# A three-helix minibinder on the ribonuclease P protein

The starting design is a 64-residue, three-helix minibinder set against the protein component of ribonuclease P from Bacteroidota, part of the enzyme that trims precursor tRNAs.

Target: MERPLSAVPDQQFPKRERLTSKKKIEELFKKGSSVYLYPFRLQYLPGPPADDARPEVLFSVSKRYFKRAVDRNLIRRRLREAYRTSRAELLGGVPPAKLPACVAFVYTAKEPLAFDLLKKKLILVWQRMLLQEEPPKSSSK

Starting design: PSREDIIYGHDIVYAAWEDSDDPKDREVMDRLDELAEAGDYDNLSRNMLIFLRGSAEAALEAMQ

The two are predicted to dock like this:
């Protein structure tokens, strides 16, 4: 076998990378910034991320448009996969100070979308978030 | 917060706990969804904050 047995972990999105802290979610609700590019709205807090230079992330699919949990879970799995396979592009060359501490991806489409489209749009909305987050001024003192 | 902020905040809270191992968390999510469907954004916002700052039990009691 050419690959290490641990090269593909249990396929779960790791719990430490999941945004589940009530305190952080309250802060997102009260003071989070947002950016929009169909089909995503990102709600986020400024960085840097607390550990491992990786943002905590959450994927939301609204019950308003998808009444059955199985439908929401399918879309969330596709969003997680789009994020996971794009991570090098999303984080590559980005200093930790520019990365958000946490991000909620809110899926705003009323129907499932094709994976390739989801991945393209996820990268684009992430890039828009980074431009919005960039600190424009810095005193050298 | 704006009505839009409350709606998206609810989407985020619901996504975070709709599959919780704690059945009281899942019950809170069902009750918050009822408030959202009724358009009762003031109670939705208030009870989301009770849940986030306190407990599922406190939120359920407040929403009786």
């Amino acid at each position: 076998m050419e690959r290490p047995l641990s090269a593909v972990p249990d396929q779960q999105f790791p719990k430490r990378e999941r945004l589940t802290s009530k305190k952080k979610i309250e802060e997102l609700f009260k003071k989070g910034s947002s950016v929009y590019l169909y089909p995503f709205r990102l709600q986020y807090l400024p960085g840097p991320p607390a550990d491992d230079a990786r943002p905590e992330v959450l994927f939301s699919v609204s019950k308003r448009y998808f009444k059955r949990a199985v439908d929401r879970n399918l879309i969330r799995r596709r969003l997680r996969e789009a994020y996971r396979t794009s991570r090098a592009e999303l984080l590559g060359g980005v200093p930790p100070a520019k990365l958000p501490a946490c991000v909620a991806f809110v899926y705003t489409a009323k129907e499932p979308l094709a994976f390739d489209l989801l991945k393209k749009k996820l990268i684009l909305v992430w890039q828009r978030m980074l431009l919005q987050e960039e600190p424009p001024k810095s005193s050298s003192k | 917060p704006s009505r839009e902020d409350i709606i998206y905040g609810h989407d985020i809270v619901y996504a975070a706990w709709e599959d919780s191992d704690d059945p009281k968390d899942r019950e809170v999510m069902d009750r918050l969804d009822e408030l959202a469907e009724a358009g009762d954004y003031d109670n939705l916002s208030r009870n989301m904050l009770i849940f986030l700052r306190g407990s599922a039990e406190a939120a359920l009691e407040a929403m009786q």

The binder's first helix lies across the target's strands, with Tyr8 and Ile12 against the sheet and Asp11 reaching the target's Ser60, Ser62 and Arg64. Acidic residues in the following loop and second helix meet basic target side chains. The third helix rests along the target helix that carries Lys22, Ile25, Glu26, Phe29 and Lys30.

All structures and binding outcomes here come from computation rather than measurement. Each round makes one change to the reference, the best design so far.

## The third helix, near Phe29 and Lys22

The first round puts aspartate in place of the binder's Ser45, which only grazes the target's Phe29. The change is computed to be unfavorable and is dropped. Asp45 makes no lasting contact with the target, and a charge beside an aromatic surface may cost solvation without earning anything back.

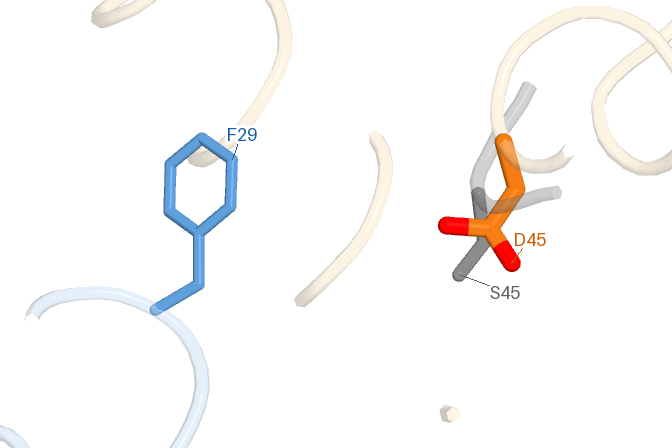
Aspartate in place of Ser45 near the target's Phe29, with the old side chain gray, the new one orange and target residues blue. The close-ups each come from a single predicted structure, whose polar contacts are dashed; the description keeps to bonds found in a majority of the models.

Next comes tryptophan in place of Phe51, which leans on the target's Lys22 and hydrogen-bonds to it through the binder's backbone. Predicted affinity falls, so phenylalanine stays. Trp51 keeps both interactions, and the binder's Tyr8 gains contact with the target's Thr108, so the contacts do not explain the loss.

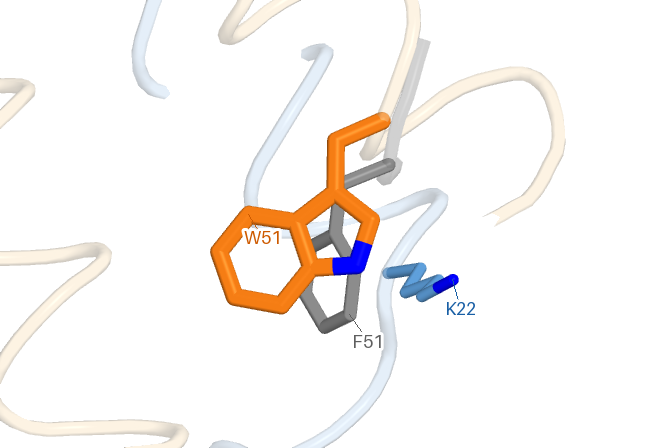
Tryptophan in place of Phe51, beside the target's Lys22.

## The second helix and the Lys63 loop

Tyrosine goes in place of Asp33, which lies against the target's Lys63 and forms a salt bridge with it. This is predicted to stabilize the complex, and the design becomes the reference. Tyr33 gives up the salt bridge but still rests on Lys63, and it hydrogen-bonds to the target's Lys67. A ring can cover a lysine's hydrocarbon stem, which may be worth more than an exposed ion pair.

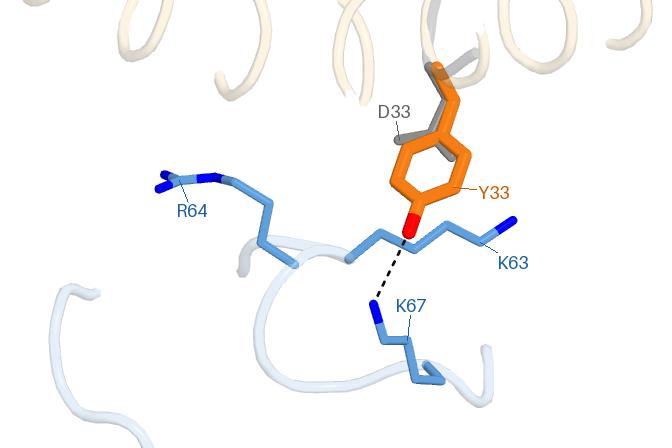
Tyrosine in place of Asp33, with the target's Lys63, Arg64 and Lys67.

## Between Glu26 and Lys30

The binder's Arg53 lies against the target's Glu26 in a salt bridge, but also sits near the like charge of Lys30. With phenylalanine in place of Arg53, predicted affinity falls sharply, and the change is discarded. Phe53 touches both target residues but can pair with neither charge, a likely drawback in so polar a spot.

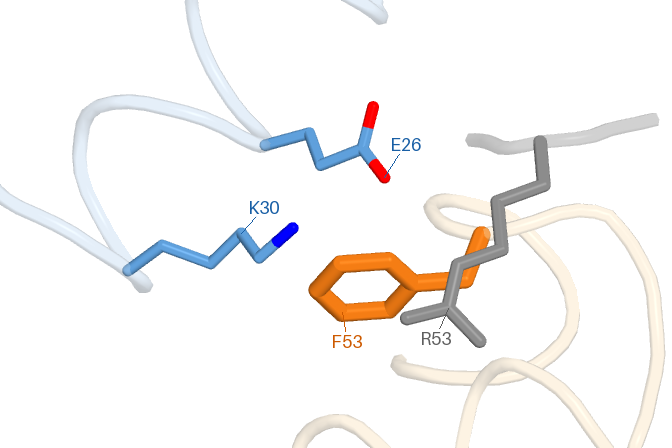
Phenylalanine in place of Arg53, with the target's Glu26 and Lys30.

Histidine in place of Arg53 again replaces the salt-bridge partner of Glu26. It is predicted to be strongly deleterious, and arginine stays. His53 touches and hydrogen-bonds to Glu26, while the binder's Leu52 loses the target's Ile25. Perhaps a rigid ring fits poorly here even when it is polar.

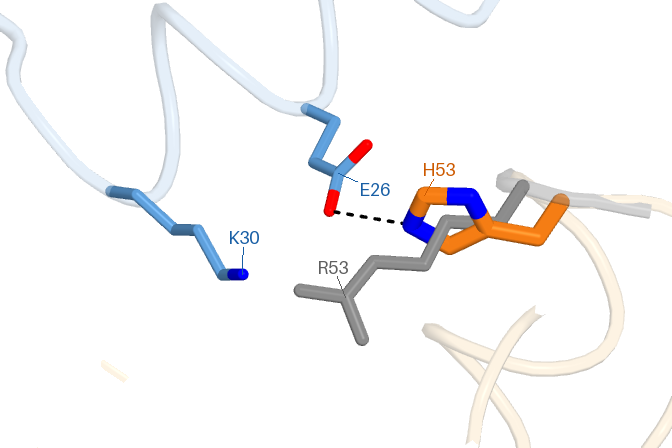
Histidine in place of Arg53, with the target's Glu26 and Lys30.

Glutamate in place of Arg53 reverses the charge facing Glu26 and Lys30. The change is computed to be favorable and is carried forward. Glu53 forms a salt bridge with Lys30, though it now lies against the like-charged Glu26. The gain may come from removing a positive charge near Lys30 without introducing a ring.

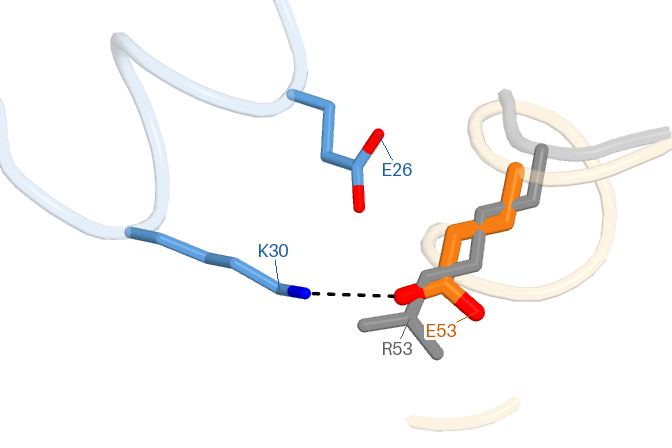
Glutamate in place of Arg53, with the target's Glu26 and Lys30.

## The sheet and the binder's N-terminus

The binder's Tyr8 rests on the target's Arg41 and Val106. Phenylalanine in place of Tyr8 is predicted to be neutral, leaving the reference as it is. Phe8 keeps both contacts and adds the target's Phe29 and Gln43, while the binder's Asp5 loses its salt bridge to Arg41 and Ile12 loses part of its hold on the sheet. The hydroxyl appears dispensable.

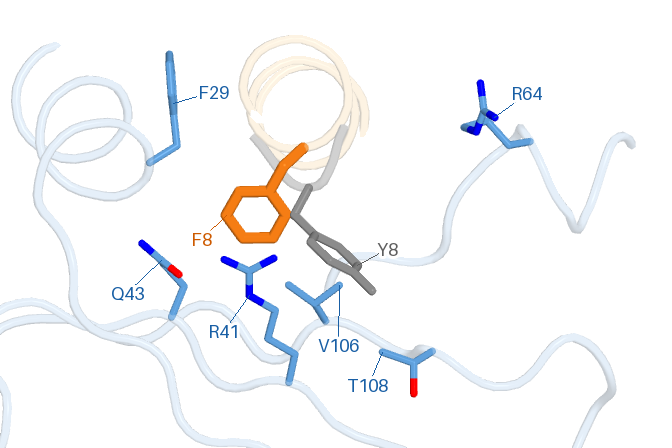
Phenylalanine in place of Tyr8, among the target's Phe29, Arg41, Gln43, Arg64, Val106 and Thr108.

Glutamine then goes in place of Pro1, which just brushes the target's Phe29. Predicted affinity holds about level, and proline stays. Gln1 settles against Phe29 and hydrogen-bonds to its backbone, but contacts from a potentially mobile chain end may count for little.

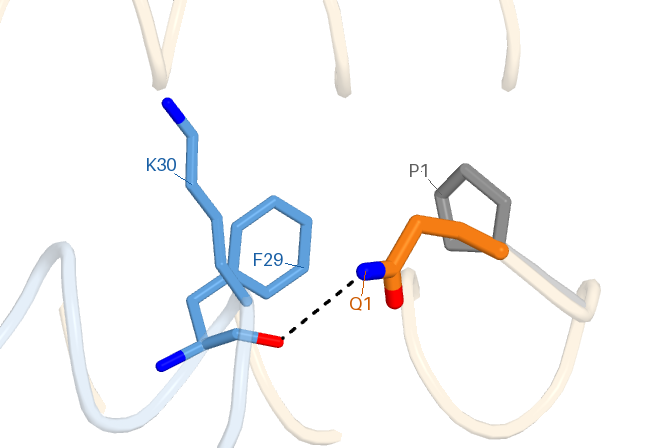
Glutamine in place of Pro1, near the target's Phe29 and Lys30.

## Along the target's Lys22 helix

Tyrosine in place of Phe51 adds a hydroxyl to the ring lying on the target's Lys22. This is predicted to be harmless but no improvement, and it is not kept. Tyr51 still touches Lys22, without the backbone hydrogen bond. Given the tryptophan result, ring size may matter more than that bond.

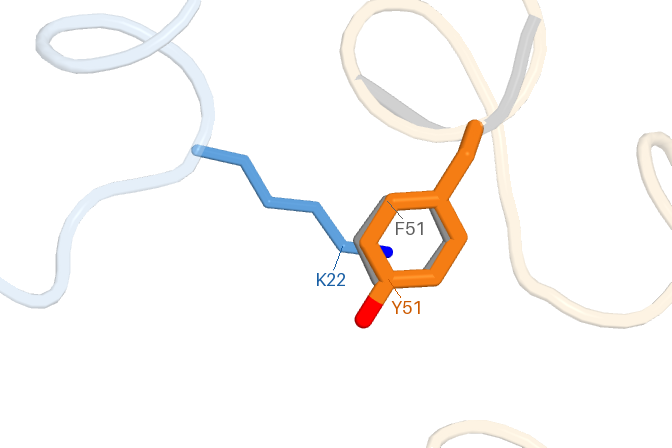
Tyrosine in place of Phe51, beside the target's Lys22.

The binder's Leu49 covers the target's Phe29 and Lys30. Arginine in place of Leu49 is predicted to destabilize the complex severely and is set aside. Arg49 only skims the target's Glu26, and the binder's Met48 and Leu52 lose Phe29 and Ile25, respectively. A charged side chain probably disrupts this hydrophobic patch, especially with Lys30 nearby.

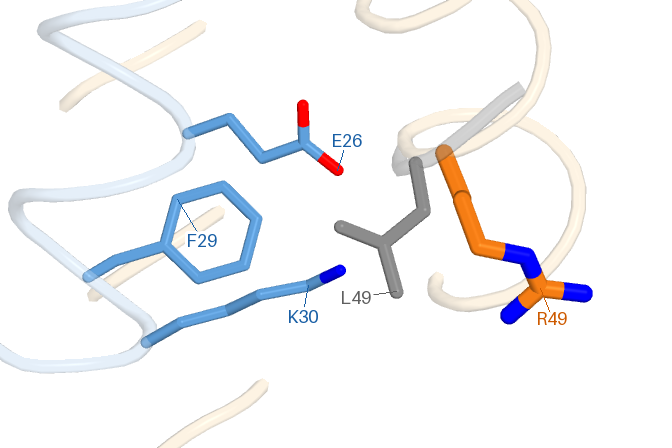
Arginine in place of Leu49, with the target's Glu26, Phe29 and Lys30.

## The loop facing Arg72 and Arg76

The binder's Glu18 forms salt bridges with the target's Arg72 and Arg76. Aspartate in place of Glu18 is computed to be highly unfavorable, so glutamate remains. Asp18 holds only Arg72. The charge is the same, but a side chain one methylene shorter apparently cannot span both arginines.

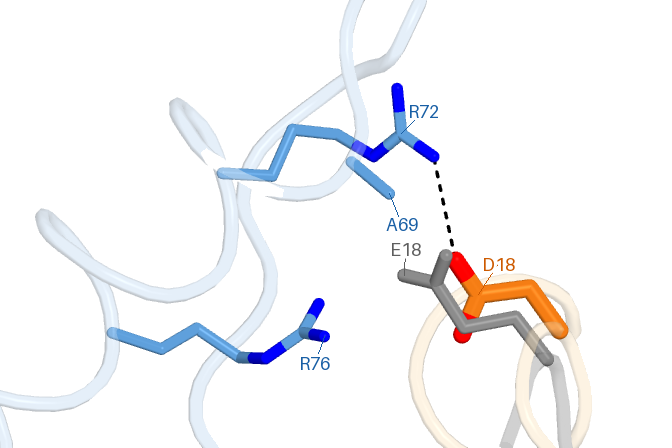
Aspartate in place of Glu18, with the target's Ala69, Arg72 and Arg76.

## Around Ile25 and Glu26

Isoleucine goes in place of Leu52, which nestles among the target's Lys22, Ile25 and Glu26. Predicted affinity falls steeply, and leucine is retained. Ile52 touches only Glu26, and the binder's Ile12 loses the target's Leu58. Branching closer to the backbone probably gives this isomer the wrong shape for the site.

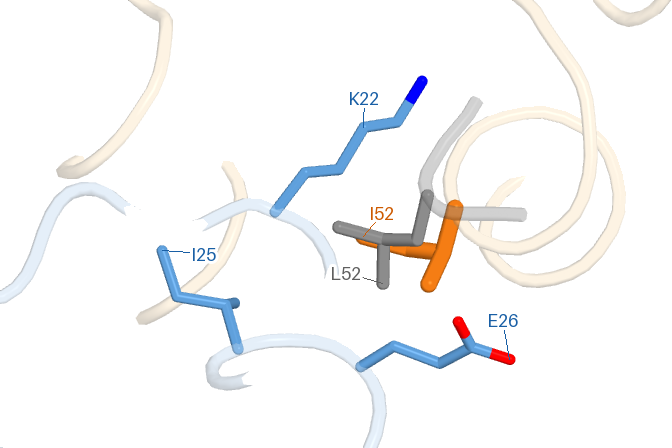
Isoleucine in place of Leu52, with the target's Lys22, Ile25 and Glu26.

The binder's Val13 makes only glancing contact with the target's Ile25. Leucine in place of Val13 is predicted to be harmful and is dropped. Leu13 reaches the target's Phe29, as the binder's Ile12 and Leu52 now do, but Leu49 loses Phe29 and Lys30, and Leu52 loses Lys22. The added bulk seems to displace existing packing.

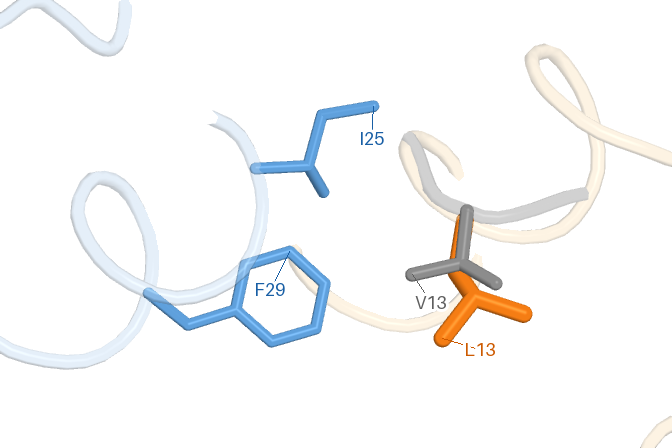
Leucine in place of Val13, with the target's Ile25 and Phe29.

Glutamine in place of Glu53 removes the charge that pairs with the target's Lys30 and sits against Glu26. The change is predicted to be neutral, and glutamate stays. Gln53 touches and hydrogen-bonds to Glu26, so losing an attraction may be offset by relieving a repulsion.

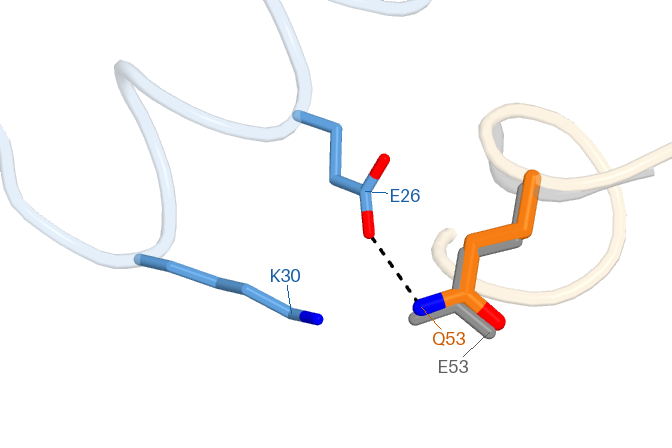
Glutamine in place of Glu53, with the target's Glu26 and Lys30.

Aspartate in place of Glu53 shortens the side chain between those same target residues. Predicted affinity is essentially unchanged, as is the reference. Asp53 remains near the charge of Glu26 and makes no bridge to Lys30, suggesting that the bridge alone does not account for glutamate's advantage over arginine.

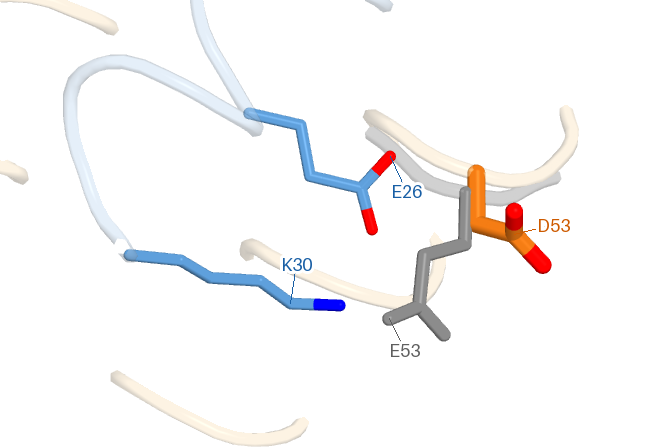
Aspartate in place of Glu53, with the target's Glu26 and Lys30.

## The first helix

Lysine in place of Tyr8 removes the ring from the target's Arg41 and Val106. It is predicted to be very harmful and is discarded. Lys8 hydrogen-bonds to the target's Tyr36 and still touches Arg41, but it leaves Val106, and the binder's Asp5 loses its bridge to Arg41. Since phenylalanine is tolerated, the likely costs are the missing ring and a positive charge beside arginine.

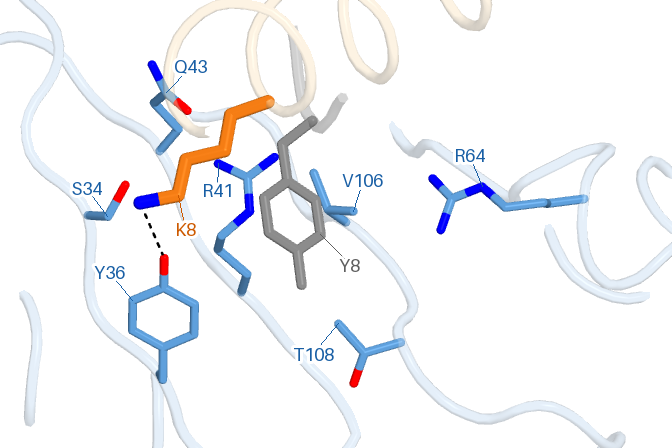
Lysine in place of Tyr8, among the target's Ser34, Tyr36, Arg41, Gln43, Arg64, Val106 and Thr108.

Arginine goes in place of Ala16, which hardly reaches the target's Ile25. The change is predicted to be beneficial and joins the reference. Arg16 stretches along the target's Thr20, Ile25 and Leu58 and hydrogen-bonds to the Thr20 backbone, while the binder's Glu4 gains a salt bridge with the target's Arg41. The long stem probably fills space that alanine leaves empty, with its tip finding a polar partner.

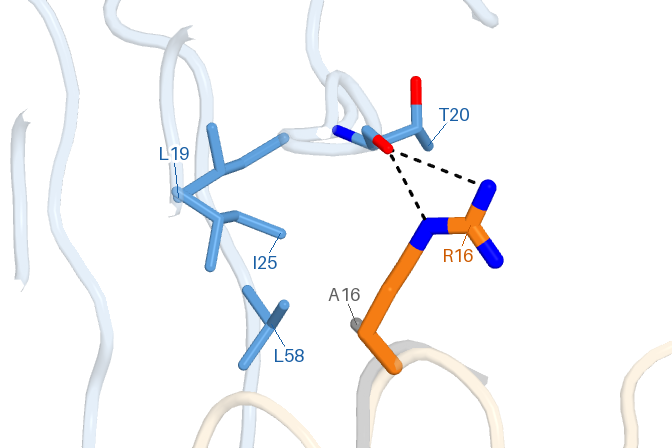
Arginine in place of Ala16, with the target's Leu19, Thr20, Ile25 and Leu58.

## What this target wants

The best design carries Arg16, Tyr33 and Glu53. Its predicted binding is far better than the starting design's, and its interface is modelled with confidence.

Final design: PSREDIIYGHDIVYARWEDSDDPKDREVMDRLYELAEAGDYDNLSRNMLIFLEGSAEAALEAMQ

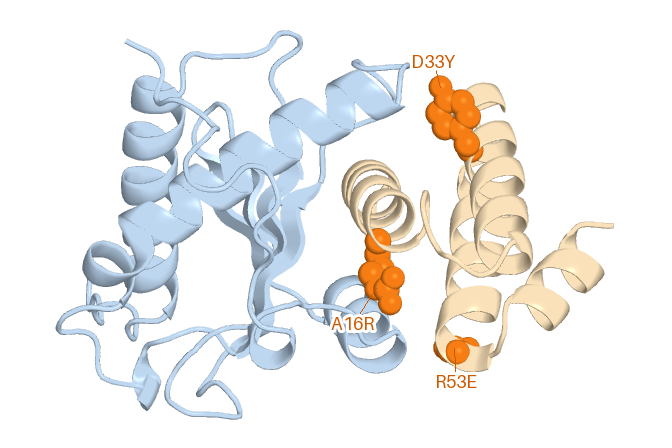
The final complex, with the target pale blue, the binder pale orange and the side chains that differ from the start as orange spheres.

On the binder's first helix, the predictions favor tyrosine or phenylalanine at position 8, over the target's Arg41 and Val106, and arginine at 16, reaching toward Thr20. The binder's Asp11 and Ile12 also make extensive contact, though neither is varied here. The target's basic residues are best met by glutamate at 18, long enough for Arg72 and Arg76, and tyrosine at 33, against Lys63 and Lys67.

On the third helix, the predictions favor leucine at 49 and 52 and phenylalanine or tyrosine at 51. Position 53 does best with a polar side chain that has neither a ring nor a positive charge: glutamate, glutamine or aspartate.

They argue against positive charge at 8 or 49, aspartate at 18 or 45, extra bulk at 13 or 51, rings at 53 and isoleucine at 52. Although this site is rich in lysine and arginine, shape and reach appear to matter as much as opposite charge.